# Mutational analysis of a minibinder against FliT

The target is the flagellar protein FliT from Azoarcus.

Target sequence: MSALQHFQAMAECAAQMREAAVAHDWDKLTALEKDLAAMRDTARANIDPAGITDAAERETILGLLQQILDDEVTIRSHADPWMESTRKWLAQANRGKAMKNAYSRLDF

Starting binder sequence: EEEEEEEEEEELLEILLEEFLERIRRRARRSSHNIESIIFFFFPYLDLFFIALRRHLAGGSGFPFSEEEKERLSFMRKILKQ

Here is the predicted structure of the unmutated complex.
């Protein structure tokens, strides 16, 4: 499979995961997660990022990557009520304090 | 003590997810000629995403991290320092 075909397959799977997460179909989401993980392993093993030199191919793959990332953010927002509450709380209140504590552990 | 360690690791996971995502998105906005570096951060981001998703599906934020997951978080933290 080409790099493009690998990202296309992953993007299709991620879109199905997004639909499952929105529908709260956690069993389906769990099954699709296993599928996407296998696609990730295959893609990581077979894609040579330095070999993606065609400009149109790069733009297409970039769009697929961005689509996967957007779907993953959506998936997590439905799967993690705590994450959503924390995000809202940080946006309204002392965001700098909570972030500072976490950053101290990362040594930034 | 064990509770504090799990909360700190959970906070680390969330920070790593945010930082990797931001690095990918910032590069993607600039141009597609960065595709190699974008892919470099994309696969570690997927690894982190799966850790987070499995925890939520298995029982929420109180679910313990495996030793493999802890090692992965430590490795990802080192990548960000580069």
């Amino acid at each position: 499979m080409s790099a493009l075909q690998h990202f296309q397959a992953m993007a299709e799977c991620a879109a199905q995961m997004r639909e499952a997460a929105v529908a709260h179909d956690w069993d389906k989401l769990t099954a699709l997660e296993k599928d996407l993980a296998a696609m990730r392993d295959t893609a990581r093993a077979n894609i040579d990022p330095a070999g993606i030199t065609d400009a149109a191919e790069r733009e297409t793959i970039l769009g697929l990557l961005q689509q996967i990332l957007d779907d993953e953010v959506t998936i997590r927002s439905h799967a993690d009520p705590w994450m959503e509450s924390t995000r809202k709380w940080l946006a309204q209140a002392n965001r700098g304090k909570a972030m500072k504590n976490a950053y101290s552990r990362l040594d930034f | 003590e064990e509770e504090e360690e799990e909360e700190e690791e959970e906070e680390l996971l969330e920070i790593l997810l945010e930082e990797f995502l931001e690095r990918i998105r910032r590069r993607a906005r600039r141009s597609s000629h960065n595709i190699e570096s974008i892919i470099f951060f994309f696969f570690p981001y997927l690894d982190l995403f799966f850790i987070a998703l499995r925890r939520h599906l298995a029982g929420g934020s109180g679910f313990p991290f495996s030793e493999e997951e802890k090692e992965r978080l430590s490795f990802m933290r080192k990548i960000l320092k580069q």

All structures and binding effects described here come from computation rather than experiment.

## 1. E11I, I15F and L46Y

Mutations E11I, I15F and L46Y lower predicted affinity relative to the starting design. In binder helix 2, Leu46 rests against target Arg40, whereas tyrosine also reaches Met10, Leu36 and Ile68 and hydrogen-bonds to Glu72. In helix 1, Ile11 and Phe15 find new hydrophobic partners. These added contacts do not explain the decrease, although binder Ile38 and Phe49 each lose some packing. The starting sequence remains the working design.

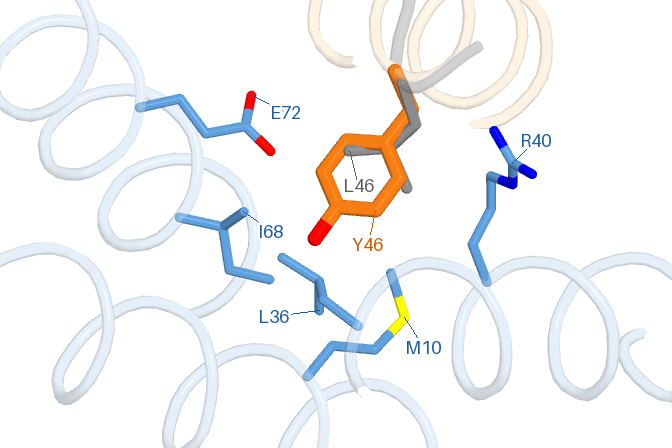
L46Y, with the old side chain in gray, the new one in orange, and target Met10, Leu36, Arg40, Ile68 and Glu72 in blue. In every panel, a dashed line is a polar contact in that particular model; the text goes by what most predictions agree on, which may be fewer bonds.

## 2. L21S, R25A, F42L and L57I

With L21S, R25A, F42L and L57I, predicted affinity decreases sharply. Binder helix 1 gives up both the packing of Leu21 on target Leu69 and the salt bridge from Arg25 to target Asp70. In helix 2, Phe42 spans target Phe7, Leu65, Ile68 and Leu69, but leucine reaches only Leu65. Ile57 also covers less than Leu57. The combined loss of hydrophobic burial is a likely cause, and the design is dropped.

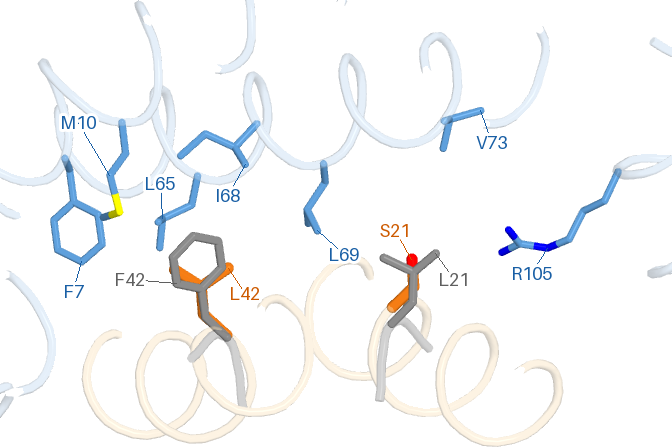
F42L and L21S near target Phe7, Leu65, Ile68 and Leu69.

## 3. I15W, S32R, L53R and L57S

The combination I15W, S32R, L53R and L57S leaves predicted affinity about the same. In a shifted pose, binder Ser57 abandons the packing of leucine on target Trp26, Leu29 and Thr30. Meanwhile Arg53 forms salt bridges with target Glu33 and Asp80, and loop residue Arg32 forms one with target Glu59. These charge pairs may offset the lost packing. Trp15 stays clear of the target, and the working design is unchanged.

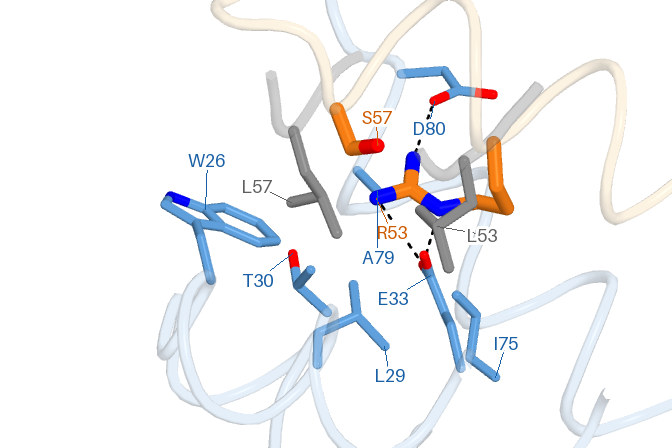
L53R and L57S with target Trp26, Leu29, Thr30, Glu33 and Asp80.

## 4. I35L, F43Q and F49Y

A design carrying I35L, F43Q and F49Y is predicted to bind far worse, and the complex cannot be modelled with confidence. All the replaced residues are hydrophobic contacts in binder helix 2: Ile35 meets target Arg58 and Leu62, Phe43 lies on Arg40, Ala43 and Arg44, and Phe49 touches Met17, Glu72, Ile75 and Arg76. Added polarity at 43 or 49 may be responsible, but no reliable structure supports this. None is retained.

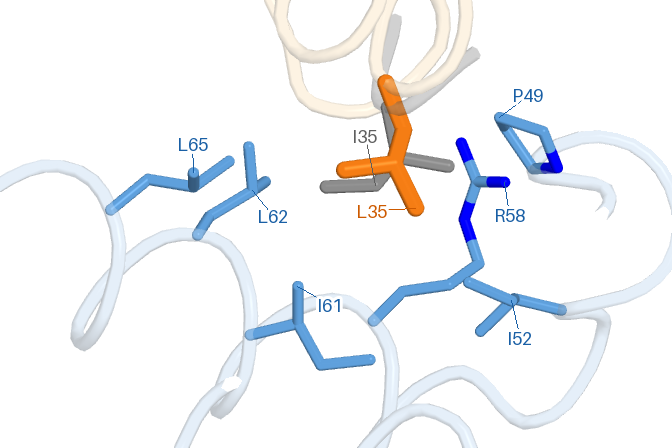
I35L near target Ile52, Arg58, Ile61 and Leu62.

## 5. E14A, S32E, F50L and H56R

Together, E14A, S32E, F50L and H56R are predicted to be tolerated, without a gain. Binder Leu50 reproduces the packing of phenylalanine on target Glu33, Leu36, Ala37 and Arg40, suggesting that a ring is unnecessary there. Arg56 turns a hydrogen bond to target Asp80 into a salt bridge, while Ala14 gives up the salt bridge to target Arg76 and Glu32 leaves the interface. The working design stands.

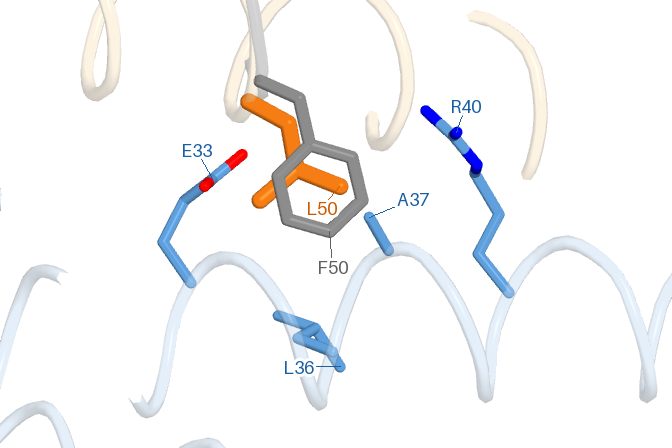
F50L beside target Glu33, Leu36, Ala37 and Arg40.

## 6. E10D, E11R, F43V and L57I

Predicted affinity is much lower with E10D, E11R, F43V and L57I. Binder Val43 retains target Arg44 but is apparently too short to cover Arg40 and Ala43, and Ile57 keeps only target Leu29. In helix 1, Arg11 gains a contact with target Leu90, and Asp10 makes none. Since losing the contacts at 57 was tolerated in design 3, the missing Phe43 ring is the stronger suspect. The mutations are discarded.

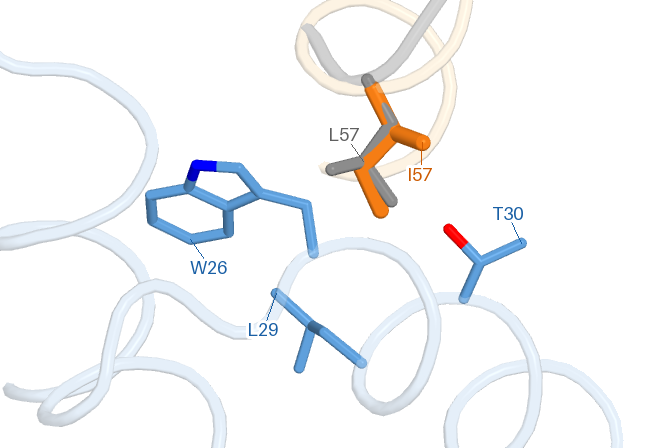
L57I with target Trp26, Leu29 and Thr30.

## 7. E11D, I39L, F42L and F50R

Introducing E11D, I39L, F42L and F50R is expected to hurt binding. Binder Arg50 pairs with target Glu33, but loses the packing on Leu36 and brings a positive charge close to Arg40. Leu42 again covers less than phenylalanine, missing target Ile68 and Leu69. Either change could outweigh the contact that Leu39 adds with target Leu65. Asp11 lies outside the interface, and the design is set aside.

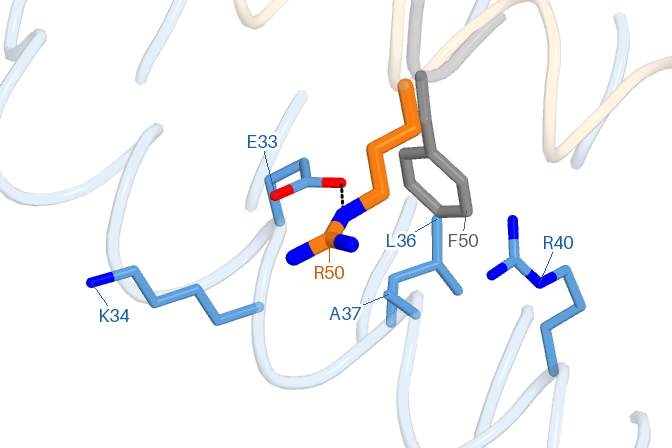
F50R near target Glu33, Leu36, Ala37 and Arg40.

## 8. E1S, L21R and R54H

Mutations E1S, L21R and R54H raise predicted affinity. In binder helix 1, Arg21 keeps the contact of leucine with target Leu69, extends to Val73 and forms a salt bridge with Glu72, despite the nearby positive charge of Arg76. Arginine plausibly suits this site because its aliphatic stem packs while its tip pairs with the acid. His54 gives up a salt bridge to target Glu33, and Ser1 makes no contact. This becomes the working design.

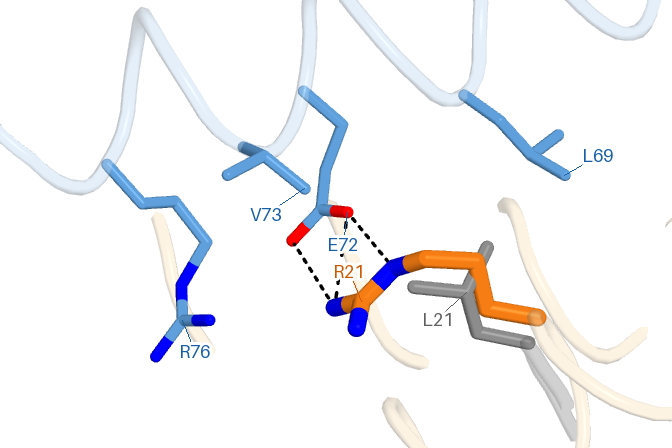
L21R with target Leu69, Glu72, Val73 and Arg76.

## 9. A28I, I35L, F50L and H56Q

The set A28I, I35L, F50L and H56Q is predicted to be advantageous. Binder Ile28 settles on target Gln66, which alanine only grazed, and Leu35 exchanges target Ile61 for Ile52 while keeping Arg58 and Leu62. Leu50 preserves most of the earlier packing. Gln56 trades a hydrogen bond to target Asp80 for bonds to the backbone and side chain of Arg76, as suits an amide that both donates and accepts. No mutation can be credited alone, though I35L now seems an unlikely sole cause of the result in design 4. All four join the working design.

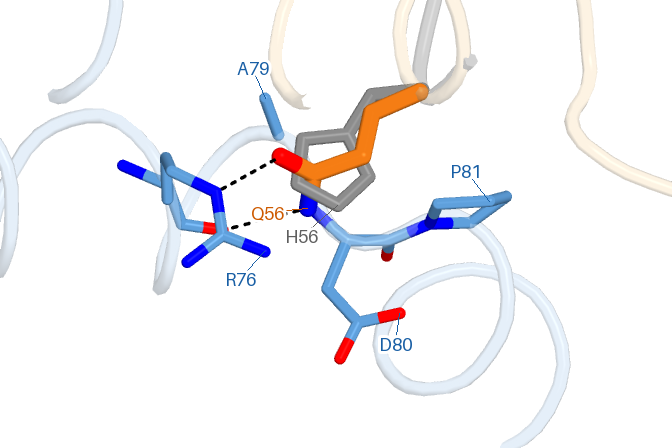
H56Q beside target Arg76, Ala79, Asp80 and Pro81.

## 10. R21A, A52V, H54R and Q56P

With R21A, A52V, H54R and Q56P, the binder is predicted to bind worse, and its pose shifts. Ala21 loses the salt bridge to target Glu72 and most of the packing. Pro56 forfeits the hydrogen bonds to target Arg76 and may distort the end of helix 2. Val52 only brushes target Arg76, and Arg54 touches Glu33 without the hydrogen bond now made by histidine. Design 9 remains the working design.

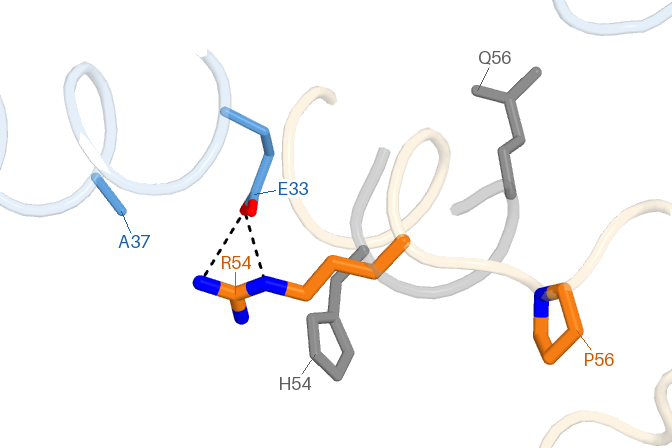
Q56P and H54R with target Glu33 and Ala37, the earlier binder superposed on the new pose.

## 11. I39Y, D47G and A52Q

A large decrease in predicted affinity follows I39Y, D47G and A52Q. The pose shifts, and none of the new residues holds a stable contact. The binder loses the packing of Ile39 on target Phe7 and Pro49, the salt bridges from Asp47 to target Arg40 and Arg44, and the contact of Ala52 with target Arg76. Tyrosine may be too bulky, and glycine may also destabilize helix 2. The design is not kept.

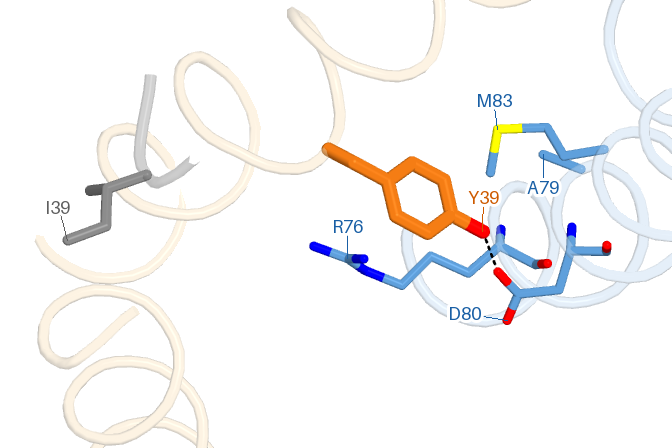
I39Y with target Arg76, Ala79, Asp80 and Met83, the earlier binder superposed on the new pose.

## 12. E14K, R29E and N34D

Mutations E14K, R29E and N34D make little difference to predicted affinity. Binder Lys14 cannot form the salt bridge that glutamate makes with target Arg76, so, as in design 5, that pair appears dispensable. Glu29 makes no lasting contact, and loop residue Asp34 only skims target Arg58. The working design is unchanged.

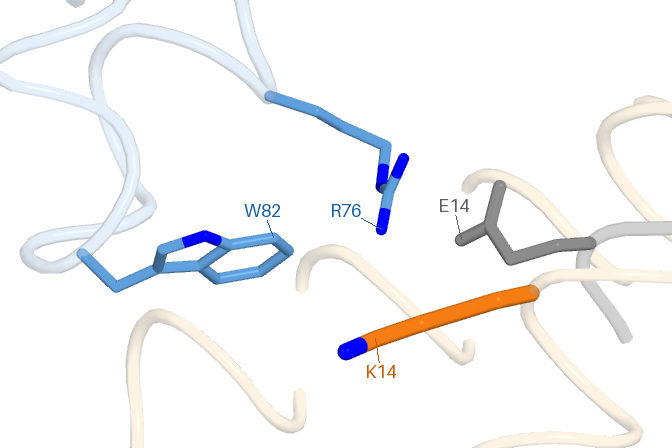
E14K near target Arg76 and Trp82.

## 13. E36A, L46M and R72N

Predicted affinity holds roughly level with E36A, L46M and R72N. Binder Met46, flexible and similar in size to leucine, packs on the same target residues, Leu36 and Arg40. Ala36 keeps target Pro49 but loses Ala50. In binder helix 3, Asn72 removes a positive charge near target Arg40 and Arg44, with no evident net benefit. None is carried forward.

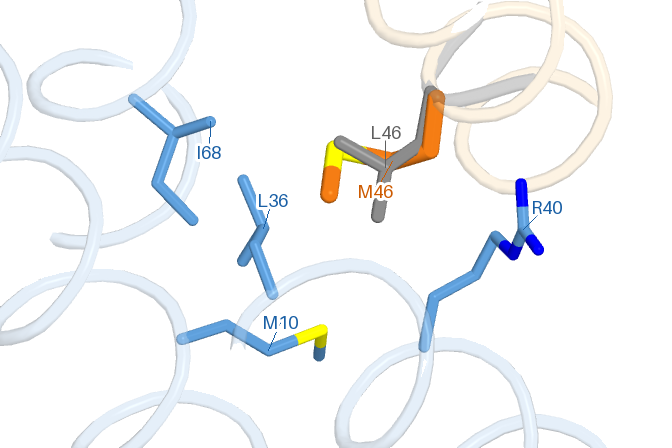
L46M with target Met10, Leu36, Arg40 and Ile68.

## 14. H33R, L35Q, L46Q and L57A

Combining H33R, L35Q, L46Q and L57A is predicted to be highly damaging. The pose shifts, all the mutated positions lose touch with the target, and binder Arg21 no longer pairs with target Glu72. Polar glutamine is probably a poor substitute for Leu35 and Leu46, which cover hydrophobic surface at target Ile52, Leu62 and Leu36. The contacts lost from binder His33 and Leu57 were more limited. The design is dropped.

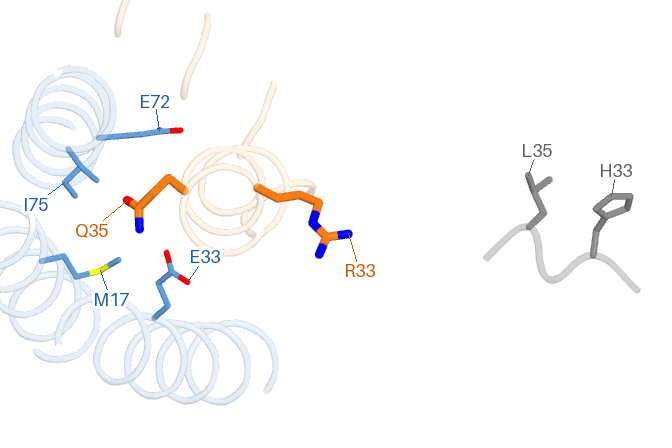
L35Q and H33R with target Met17, Glu33, Glu72 and Ile75, the earlier binder superposed on the new pose.

## 15. L17M, I28V, F42E and F49L

The design with L17M, I28V, F42E and F49L has far lower predicted affinity and adopts a different pose. Binder Glu42 leaves the hydrophobic patch occupied by phenylalanine and pairs with target Arg40, close to the like charge of Glu33. Leu49 moves from target Glu72 and Arg76 to Arg40 and Arg44, while Met17 and Val28 disengage. The cost of burying a carboxylate at 42 could drive this rearrangement. The working design stands.

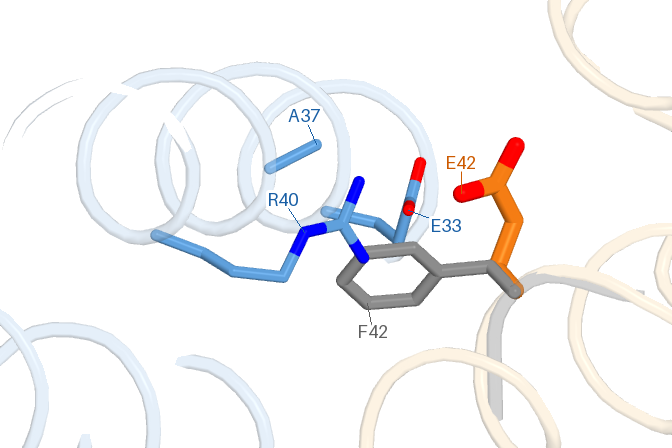
F42E near target Glu33, Ala37 and Arg40, the earlier binder superposed on the new pose.

## 16. L13I, R21L and L57I

Predicted affinity decreases with L13I, R21L and L57I. Restoring binder Leu21 preserves packing on target Leu69 but removes the Val73 contact and the Glu72 salt bridge. Binder Tyr45 also loses its hydrogen bond to Glu72. Ile13 is outside the interface and Ile57 still touches target Leu29, so the comparison supports, without proving, a preference for arginine at 21. The mutations are not retained.

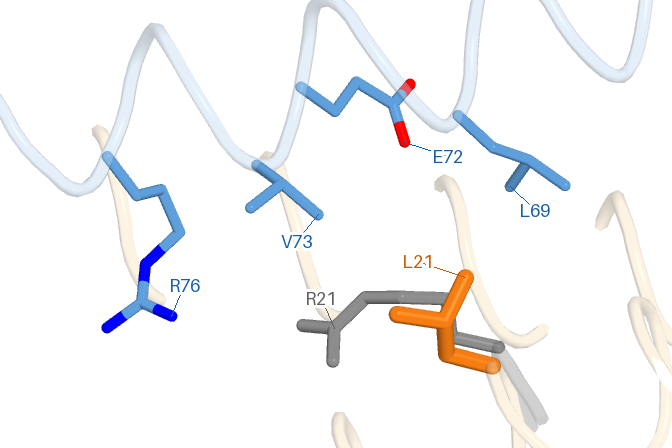
R21L with target Leu69, Glu72, Val73 and Arg76.

## 17. L35N, L46W and Q56Y

Mutations L35N, L46W and Q56Y are expected to hurt binding severely. Binder Asn35 hydrogen-bonds to target Arg58 and the Ile52 backbone but loses Leu62. Trp46 adds target Ile68, and Tyr56 adds Asp80 while losing the bond to the Arg76 backbone. The contacts alone do not account for so large a decrease; polarity at 35 and crowding at 46 would fit designs 14 and 1, respectively. The design is set aside.

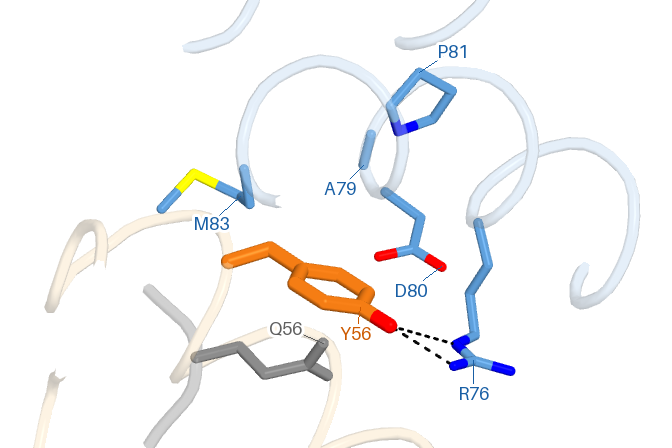
Q56Y beside target Arg76, Ala79, Asp80 and Met83.

## 18. E36V, F42R and A52P

With E36V, F42R and A52P, the binder is predicted to bind much worse, and no reliable pose emerges. Arg42 would place a charge against target Phe7, Met10, Leu65 and Ile68, and Pro52 would interrupt the backbone hydrogen bonds of helix 2. Val36 replaces a glutamate that rests on target Pro49 and Ala50. These explanations remain tentative, and the working design is kept.

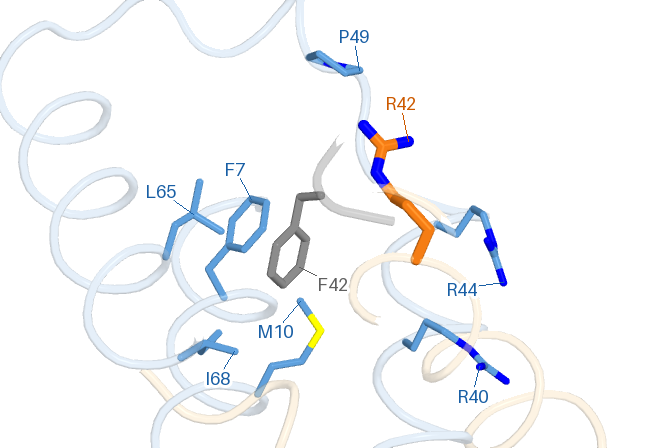
F42R with target Phe7, Met10, Leu65 and Ile68, the variant superposed on the earlier design's pose.

## 19. L35F, I38V and F49L

The combination L35F, I38V and F49L is predicted to be tolerated, with affinity essentially unchanged. Binder Phe35 keeps the contacts of leucine and adds target Ile61, and Val38 rests on target Leu62. Leu49 retains target Glu72 but loses Arg76. Position 35 thus appears to accept a larger hydrophobe, and F49L alone is unlikely to explain design 15. The mutations are not adopted.

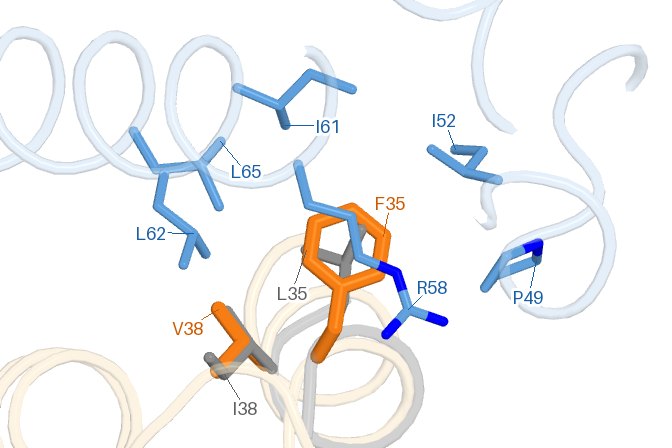
L35F and I38V near target Ile52, Arg58, Ile61 and Leu62, the earlier binder superposed on the new pose.

## Final design and interface preferences

Design 9 is the best overall, with higher predicted affinity than the start and a confidently modelled interface. It carries E1S, L21R, A28I, I35L, F50L, R54H and H56Q.

Final binder sequence: SEEEEEEEEEELLEILLEEFRERIRRRIRRSSHNLESIIFFFFPYLDLFLIALHRQLAGGSGFPFSEEEKERLSFMRKILKQ

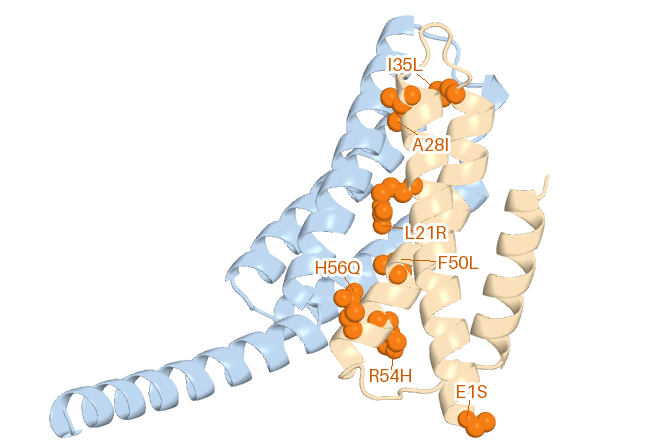
The final complex, with FliT in pale blue, the binder in pale orange and side chains that differ from the start as orange spheres.

Because mutations were always combined, preferences at single positions are inferences. The predictions favor a hydrophobic face along binder helix 2, centered on Phe42 against target Phe7, Met10, Leu65, Ile68 and Leu69. Every design replacing this residue, or the neighboring Phe43, has lower predicted affinity. Around them, the predictions favor leucine, isoleucine or phenylalanine at 35, isoleucine at 39, leucine or methionine at 46, and phenylalanine or leucine at 49 and 50.

At the margins, they favor side chains that match the target's polar groups: binder Arg21 for target Glu72, Arg25 for target Asp70, Asp47 for target Arg40 and Arg44, and Gln56 for target Arg76. Binder positions 14 and 32 appear permissive.

The predictions disfavor charge at binder positions 42 and 50, polar residues at 35 and 46, large aromatics at 39 and 46, anything bulkier than alanine at 52, and proline or glycine within helix 2. Additional contacts do not by themselves ensure higher predicted affinity; hydrophobic side chains of fitting size, bordered by well-placed polar ones, fare best.